Designing a Nanobody Against a Pseudomonas DUF4440 Protein

The surface this nanobody covers on its target, a DUF4440 domain-containing protein from Pseudomonas, consists of one face of the N-terminal helix together with nearby strands and loops. It mixes hydrophobic side chains with several arginines. All structures and binding effects described here are computed, not measured.

Target sequence: MLNAHVHLASCLERRRCEALLKSDQAELDLLLSPKLVYMHSTGVRDNKNSFLTKLADGSLKYLSLEFSQIGAQASDDSLIVTGLMTAKVLKAGQEKAVSSLFMTVWANEELAGGRRWRLFAHQGCPKV

Starting nanobody: EVQLVESGGGLVQAGGSLRLSCVASGIDLSNYMLAWYRQPPGNERDWVATIDGSLTEYADSVKGRFTVSRDNAKNTLYLQMNSLEPEDTATYYCWDFQEKIWGQGTLVTVSS

Backbone model:
């Protein structure tokens, strides 16, 4: 069981990564908590709806995206994940390379359709 | 409530094959993140394989020999074990990451 939390975190972040790359609204609707607090490394704040809107209208698009250096700790029905995001994004028509440390909180929520691990919180931090 | 029941274990000679089953009740496995773990005699449980949607992942020690799959119509998770070695001797458990439940386990003994 020593690495069970890191394995869970890696699987969840891989699903999030793939969904972001594809701008997959249906998958993201399943993965994101209705209570999501999303803090970008730039200081911009989103909730679930505003984040999904940016992906849907193309004002934020991930051209490439990789999550690495995954660490995890669990507390009851919460999983705190840390990692490194390396990405190329298209934002307002301009490509930008991004390298950010992140912390996510996943919650094992009971909603219609059963229990699911959903992204509850995200904080990005620029890597220096 | 939610139950996982493993079966298919037994005694097999080295180089042989077995297929383990894990039948679920109380949940629909089609969208769940599931895993196989194994506990060698006198040791802790070790991760073997994970299936999450269409994605699969394997421990290095079993990669290329074991295959995890699922049959949604039968609500069953499988572990196909080929080229078995004595080091694969263990009780095998299925695990549900969402419900945080284990099955009762099925014993696999690989003789040399």
């Amino acid at each position: 069981m020593l690495n069970a939390h890191v394995h869970l975190a890696s699987c969840l972040e891989r699903r999030r990564c793939e969904a972001l790359l594809k701008s997959d609204q249906a998958e993201l609707d399943l993965l994101l908590s209705p209570k999501l607090v999303y803090m970008h490394s730039t200081g911009v704040r989103d909730n679930k709806n505003s984040f999904l809107t940016k992906l849907a209208d193309g004002s934020l698009k991930y051209l490439s995206l990789e999550f690495s250096q995954i660490g995890a700790q669990a507390s009851d029905d919460s999983l705190i994940v840390t990692g490194l995001m390396t990405a190329k994004v298209l934002k307002a028509g301009q490509e930008k390379a991004v390298s950010s440390l992140f912390m996510t909180v996943w919650a094992n929520e009971e909603l219609a359709g059963g229990r699911r691990w959903r992204l509850f919180a995200h904080q990005g931090c620029p890597k220096v | 409530e939610v139950q996982l029941v493993e079966s298919g274990g037994g005694l097999v000679q080295a180089g042989g094959s077995l297929r383990l089953s894990c039948v679920a009740s109380g949940i629909d496995l089609s969208n769940y993140m599931l895993a196989w773990y194994r506990q060698p005699p006198g040791n802790e449980r070790d991760w073997v394989a994970t299936i999450d949607g269409s994605l699969t992942e394997y421990a290095d020690s079993v990669k290329g020999r074991f295959t995890v799959s699922r049959d949604n119509a039968k609500n069953t998770l499988y572990l196909q074990m080929n080229s078995l070695e004595p080091e694969d001797t263990a009780t095998y458990y299925c695990w549900d990451f969402q419900e945080k439940i284990w099955g009762q386990g099925t014993l696999v003994t690989v003789s040399s």

Residues are numbered sequentially along each chain, not by an antibody scheme. Initially, the binder's CDR1 and CDR2 lie against the helix, while CDR3 reaches the target's Asp77, Asn108, Arg115 and Trp117. Each mutant is made from and compared with the baseline, the best design so far.

Mutant 1. The M33I change seems to help predicted binding greatly. In CDR1, Met33 packs against the target's Leu8 and Cys11, whereas Ile33 sits against Cys11, Leu12 and Arg15. The binder's Asn31 gains a backbone hydrogen bond to Arg15, and its Asp52 and Phe97 pick up Cys11 and Ala4, respectively, although Thr50 loses its hydrogen bond to the target's His7. The compact, branched isoleucine probably seats the binder better on the helix. This mutant becomes the baseline.

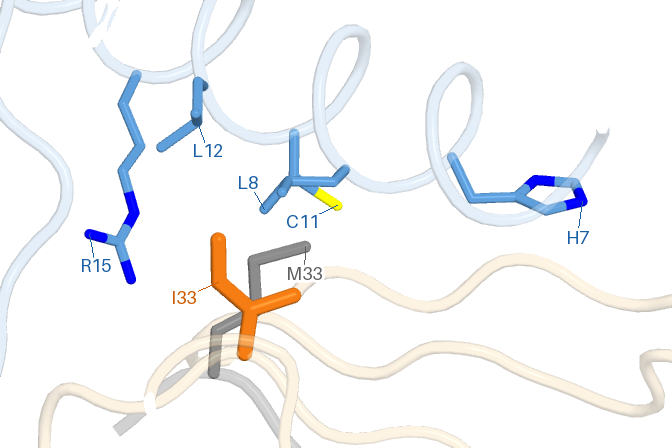
The M33I site, with the old side chain in gray, the new one in orange, and target residues His7, Leu8, Cys11, Leu12 and Arg15 in blue. The close-ups each come from a single predicted structure, whose polar contacts are dashed; some don't hold up in repeat predictions, and the text doesn't count them.

Mutant 2. In silico, the affinity of L55D/F97R falls far below the baseline. Leu55 in CDR2 ordinarily rests on the target's Arg14, while Phe97 in CDR3 covers Ala4 and Leu8 and makes a backbone hydrogen bond to Trp117. The mutant has no reliable bound structure. Both substitutions put charge in place of nonpolar packing, and either could be responsible.

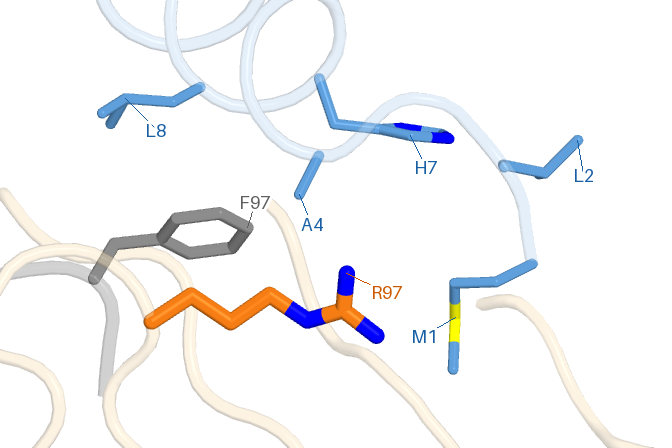
F97R near target residues Ala4, His7 and Leu8.

Mutant 3. If I33M/F97Y is made, the binder is expected to bind much worse. Met33 returns to the target's Leu8 but misses Arg15, and the binder's Asn31 loses its bond to that arginine. Tyr97 still covers Ala4 and Leu8 but lacks the backbone bond to Trp117. Undoing M33I may explain the decline by itself, so the cost of tyrosine is uncertain.

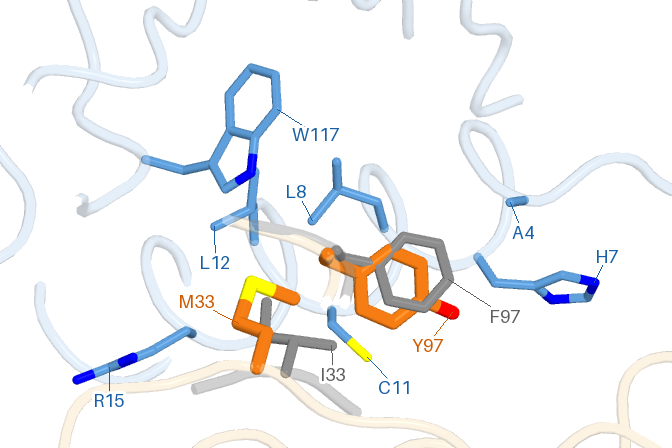
I33M and F97Y with target residues Ala4, Leu8, Cys11, Leu12, Arg15 and Trp117.

Mutant 4. Predicted binding after T50S/F97L deteriorates sharply, and no dependable complex emerges. Thr50 in CDR2 only grazes the target's His7 and Cys11, so Phe97 has more contact to lose. Leucine may be too small to replace its ring over Ala4 and Leu8, though the serine could also contribute.

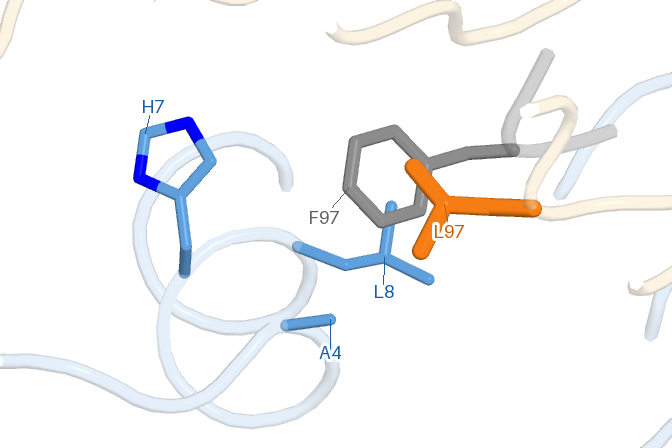
F97L beside target residues Ala4, His7 and Leu8.

Mutant 5. Against the target, G53R/Q98F is predicted to perform better than the baseline. Gly53 in CDR2 has no consistent contact, but Arg53 forms a salt bridge with the target's Glu27 and packs on Arg15, despite their like charges. In CDR3, Phe98 keeps the backbone bond to Asn108 and the packing on Arg115 and Trp117 that Gln98 provides, and adds Arg116. An aromatic ring plausibly suits these arginine and tryptophan surfaces, but the gain cannot be assigned to either substitution alone. Both enter the baseline.

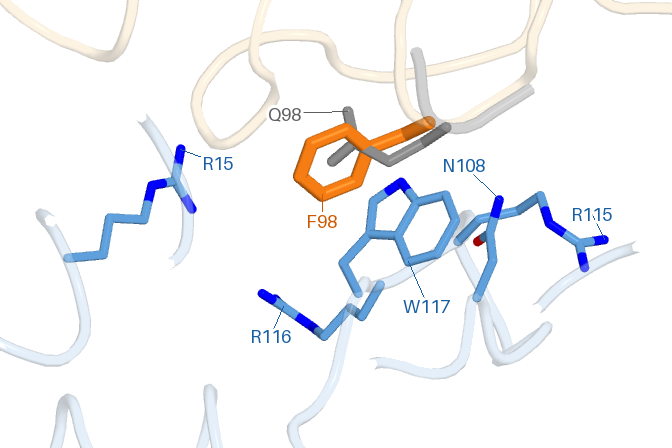
Q98F among target residues Asn108, Arg115, Arg116 and Trp117.

Mutant 6. The N31W change seems to hurt predicted binding severely. Asn31 in CDR1 bonds to the target's Arg15 through its backbone, which tryptophan could in principle also do, yet the mutant cannot be placed with confidence. The bulky indole may crowd this arginine-rich edge.

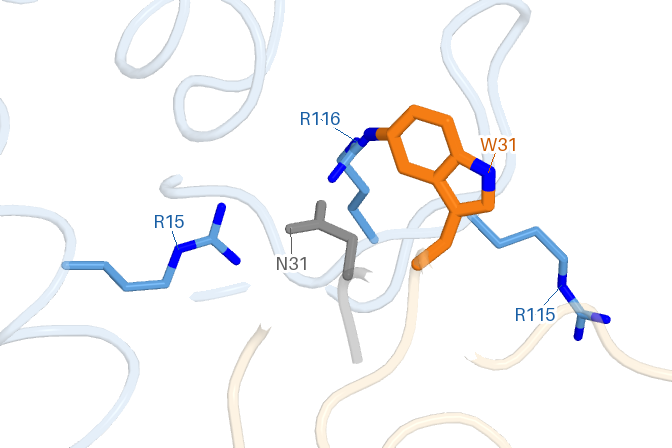
N31W near target residues Arg15, Arg115 and Arg116.

Mutant 7. In silico, the affinity of I33P/F98W declines steeply relative to the baseline, leaving the binding mode unresolved. Proline may distort CDR1 where Ile33 meets the target helix, and tryptophan may overfill the space Phe98 occupies beside Arg115, Arg116 and Trp117. The two effects cannot be separated.

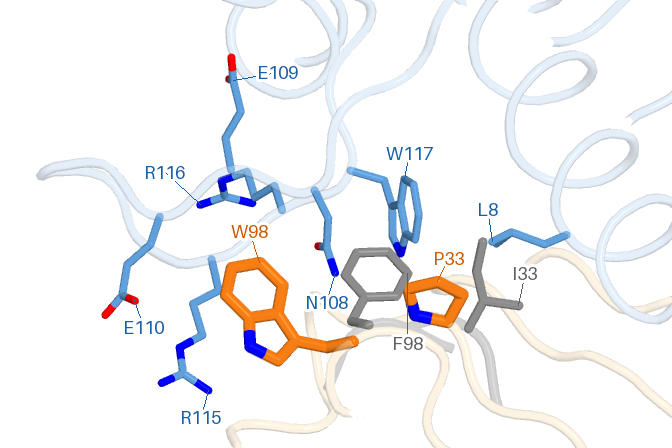
I33P and F98W with target residues Leu8, Asn108, Arg115, Arg116 and Trp117.

Mutant 8. If R53D/F98D is made, the binder is predicted to bind far worse. Asp53 gives up the contacts with the target's Glu27 and Arg15. Asp98 keeps the backbone bond to Asn108 and bonds to the backbone of Trp117, but the ring's packing is gone. The binder's Glu57 also gains a hydrogen bond to His7, evidently without compensating. Placing acids near the target's arginines is therefore no guarantee of a gain.

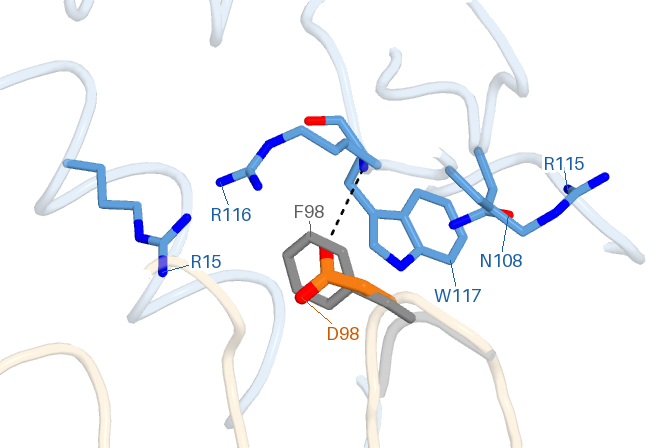
F98D with target residues Asn108, Arg115, Arg116 and Trp117.

Mutant 9. Modeled binding after I33V/L55N deteriorates greatly, with no trustworthy arrangement of the two proteins. Valine is one carbon smaller than isoleucine and may fit less snugly against the target's Cys11, Leu12 and Arg15. Asparagine offers a polar amide where Leu55 rests on Arg14. Either substitution could account for the loss.

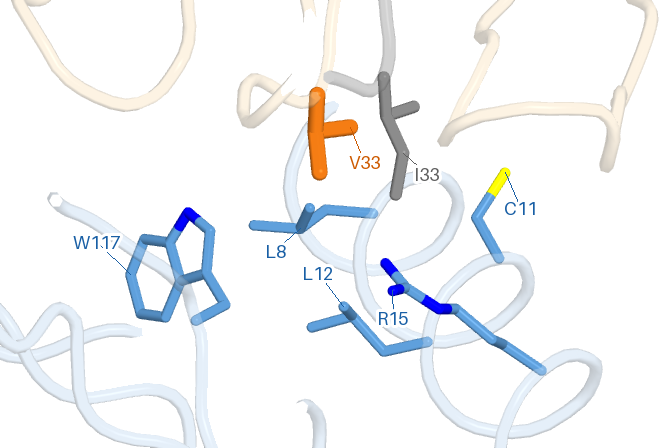
I33V beside target residues Leu8, Cys11, Leu12 and Arg15.

Mutant 10. Against the target, R53W performs far worse than the baseline in the predictions and finds no convincing position. Tryptophan cannot reproduce the salt bridge from the binder's Arg53 to the target's Glu27, and its rigid ring may fit poorly beside Arg15. A long, flexible cation appears to suit this spot better than bulk alone.

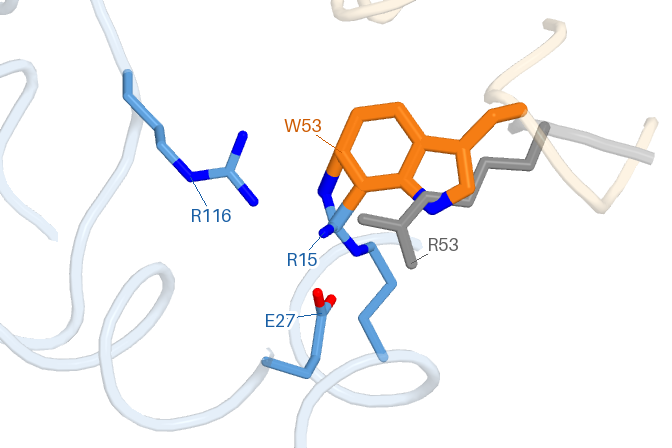
R53W near target residues Arg15, Glu27 and Arg116.

Mutant 11. The R53T/E57I change seems to hurt predicted binding greatly, and the bound structure is uncertain. Threonine is short and uncharged, so it cannot form the salt bridge to the target's Glu27. Glu57 in CDR2 makes only slight contact with His7 and Arg14, but isoleucine also removes a favorable charge near that arginine, so both substitutions may matter.

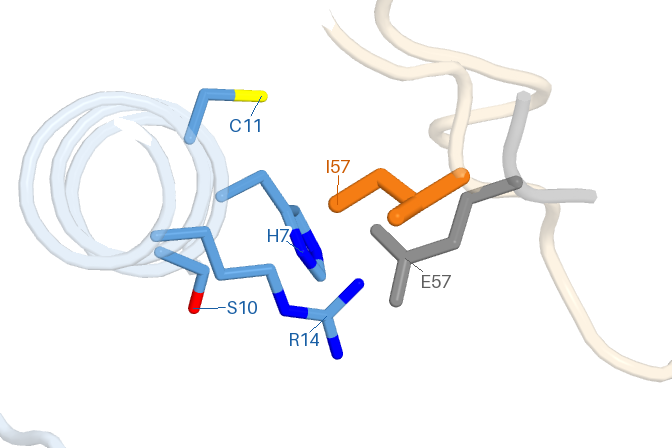
E57I beside target residues His7, Ser10, Cys11 and Arg14.

Mutant 12. In silico, the affinity of L55M/F97L drops far below the baseline, and no credible complex results. Both substitutions preserve hydrophobicity, at the target's Arg14 and at its Ala4 and Leu8, respectively. F97L also appears in mutant 4, which suggests that the ring's shape matters, although this substitution is never tested alone.

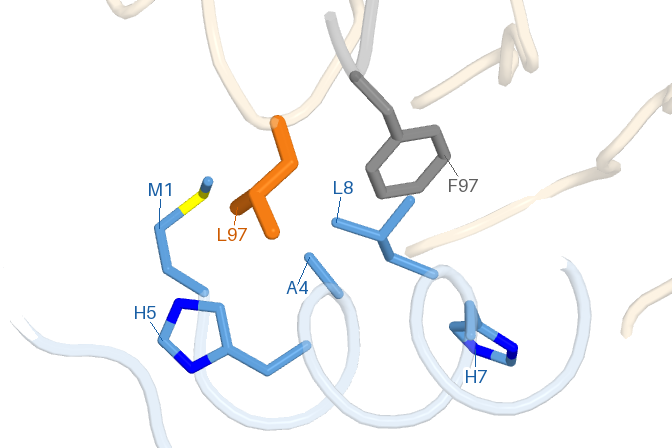
F97L, overlaid on the earlier design's pose, with target residues Ala4, His7 and Leu8.

Mutant 13. If N31D/K100R is made, the binder is expected to bind better. Asp31 retains the backbone bond to the target's Arg15 and adds salt bridges to Arg15 and Arg116. In CDR3, Arg100 preserves the lysine's salt bridge to Asp77 and hydrogen bond to the Asp76 backbone, while trading packing on Trp117 for packing and hydrogen bonding with Asn108. The binder's Asp52 also gains a salt bridge to Arg14. These pairings probably outweigh the like charges that now lie close, binder Arg100 to target Arg115 and binder Arg53 to target Arg116. The substitutions share the credit and join the baseline together.

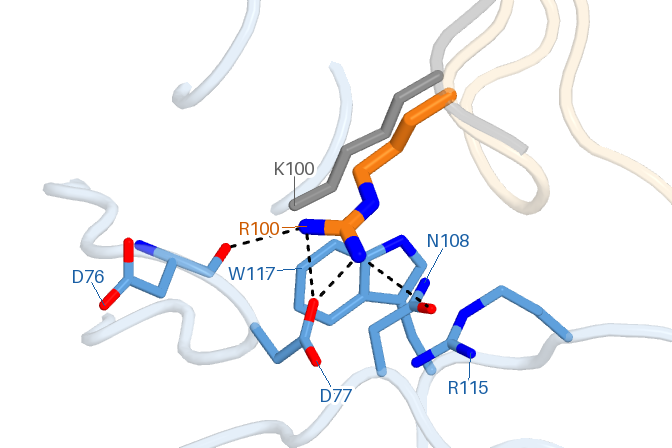
K100R with target residues Asp76, Asp77, Asn108, Arg115 and Trp117.

Mutant 14. Predicted binding after R53G/F98D deteriorates sharply. Gly53 loses the target's Glu27 and Arg15, and Asp98 retains only the backbone bond to Asn108. Elsewhere in the binder, Tyr32 gains packing on Arg116, but Asp31 loses its salt bridge to Arg15 and Arg100 its hydrogen bond to Asn108. As in mutant 8, the side chains at 53 and 98 appear important, at least as a pair.

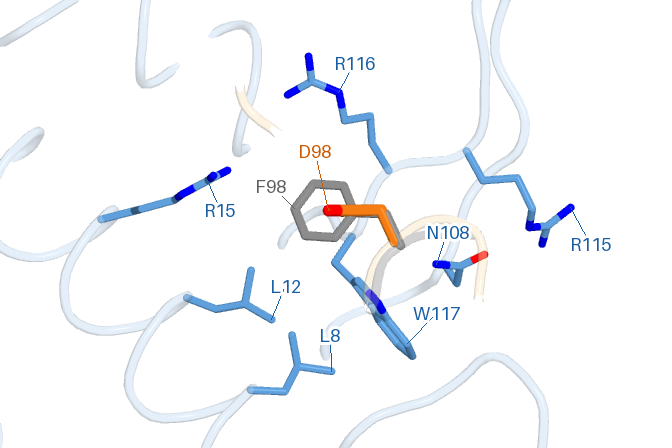
F98D near target residues Arg15, Asn108, Arg115, Arg116 and Trp117.

Mutant 15. Against the target, D31Q/E99Y is predicted to perform worse than the baseline. Neutral Gln31 keeps the backbone bond to the target's Arg15 but forfeits the salt bridges to Arg15 and Arg116. In CDR3, Tyr99 packs on Arg115 and bonds to its backbone, as Glu99 does. The binder's Glu57 and Phe98 gain contact with His7 and Leu12, respectively, while Phe97 loses Ala4 and Arg100 loses its bond to Asn108. Lost charge pairing at 31 is a likely cause, though both substitutions remove an acid.

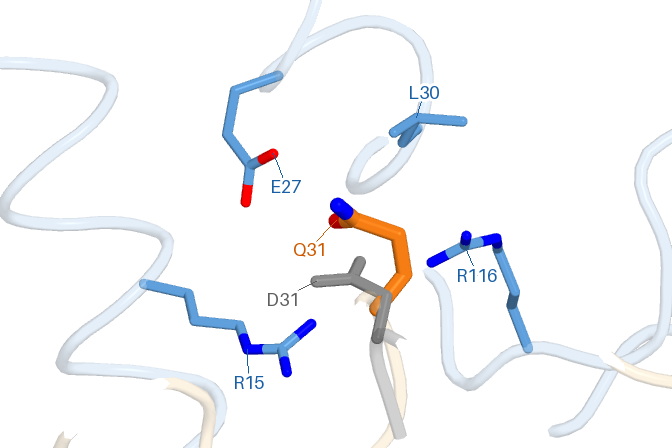
D31Q with target residues Arg15, Glu27, Leu30 and Arg116.

Mutant 16. The D31P/R53I change seems to hurt predicted binding severely, and the mutant has no well-defined placement. Proline cannot pair with the target's Arg15 and Arg116 and may bend the CDR1 backbone, while isoleucine cannot pair with Glu27. Their separate costs are unknown.

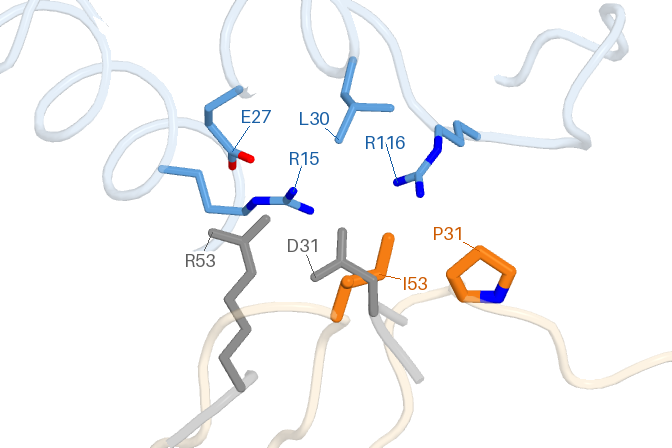
D31P and R53I near target residues Arg15, Glu27, Leu30 and Arg116.

The best design is mutant 13, which carries N31D/M33I/G53R/Q98F/K100R. It has a confidently modeled interface and is predicted to bind far better than the starting nanobody.

Final nanobody: EVQLVESGGGLVQAGGSLRLSCVASGIDLSDYILAWYRQPPGNERDWVATIDRSLTEYADSVKGRFTVSRDNAKNTLYLQMNSLEPEDTATYYCWDFFERIWGQGTLVTVSS

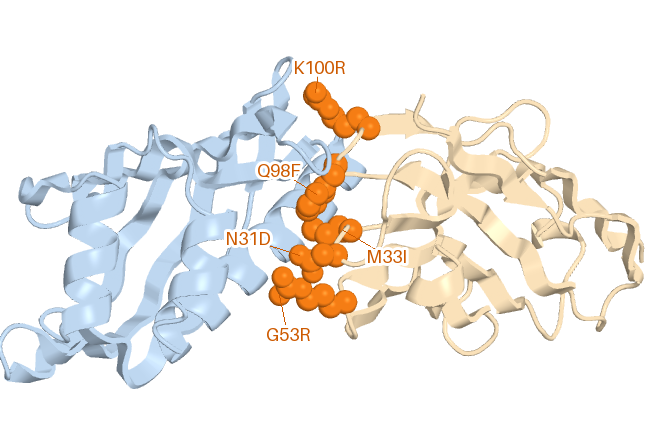
The final complex, with the target in pale blue, the binder in pale orange, and side chains that differ from the start as orange spheres.

The predictions favor closely fitted nonpolar side chains combined with specific charge pairs. On the target helix, they favor the binder's Ile33 against Cys11 and Arg15, the only gain traced to a single substitution, along with Phe97 over Ala4 and Leu8 and Leu55 on Arg14. Beside the helix, they favor Phe98 against Arg115, Arg116 and Trp117, with the CDR3 backbone bonded to Asn108 and Trp117. The binder's acids at 31, 52 and 57 meet the target's arginines, while its Arg53 and Arg100 reach Glu27 and Asp77, respectively.

The predictions disfavor tryptophan at binder positions 31 and 53 and methionine at 33. On the weaker evidence of paired substitutions, they also argue against proline at 31 or 33, removing the charge at 31, and replacing the phenylalanines at 97 and 98. Even conservative exchanges at 33, 55 and 97 deserve caution, since shape appears to matter here as well as hydrophobicity.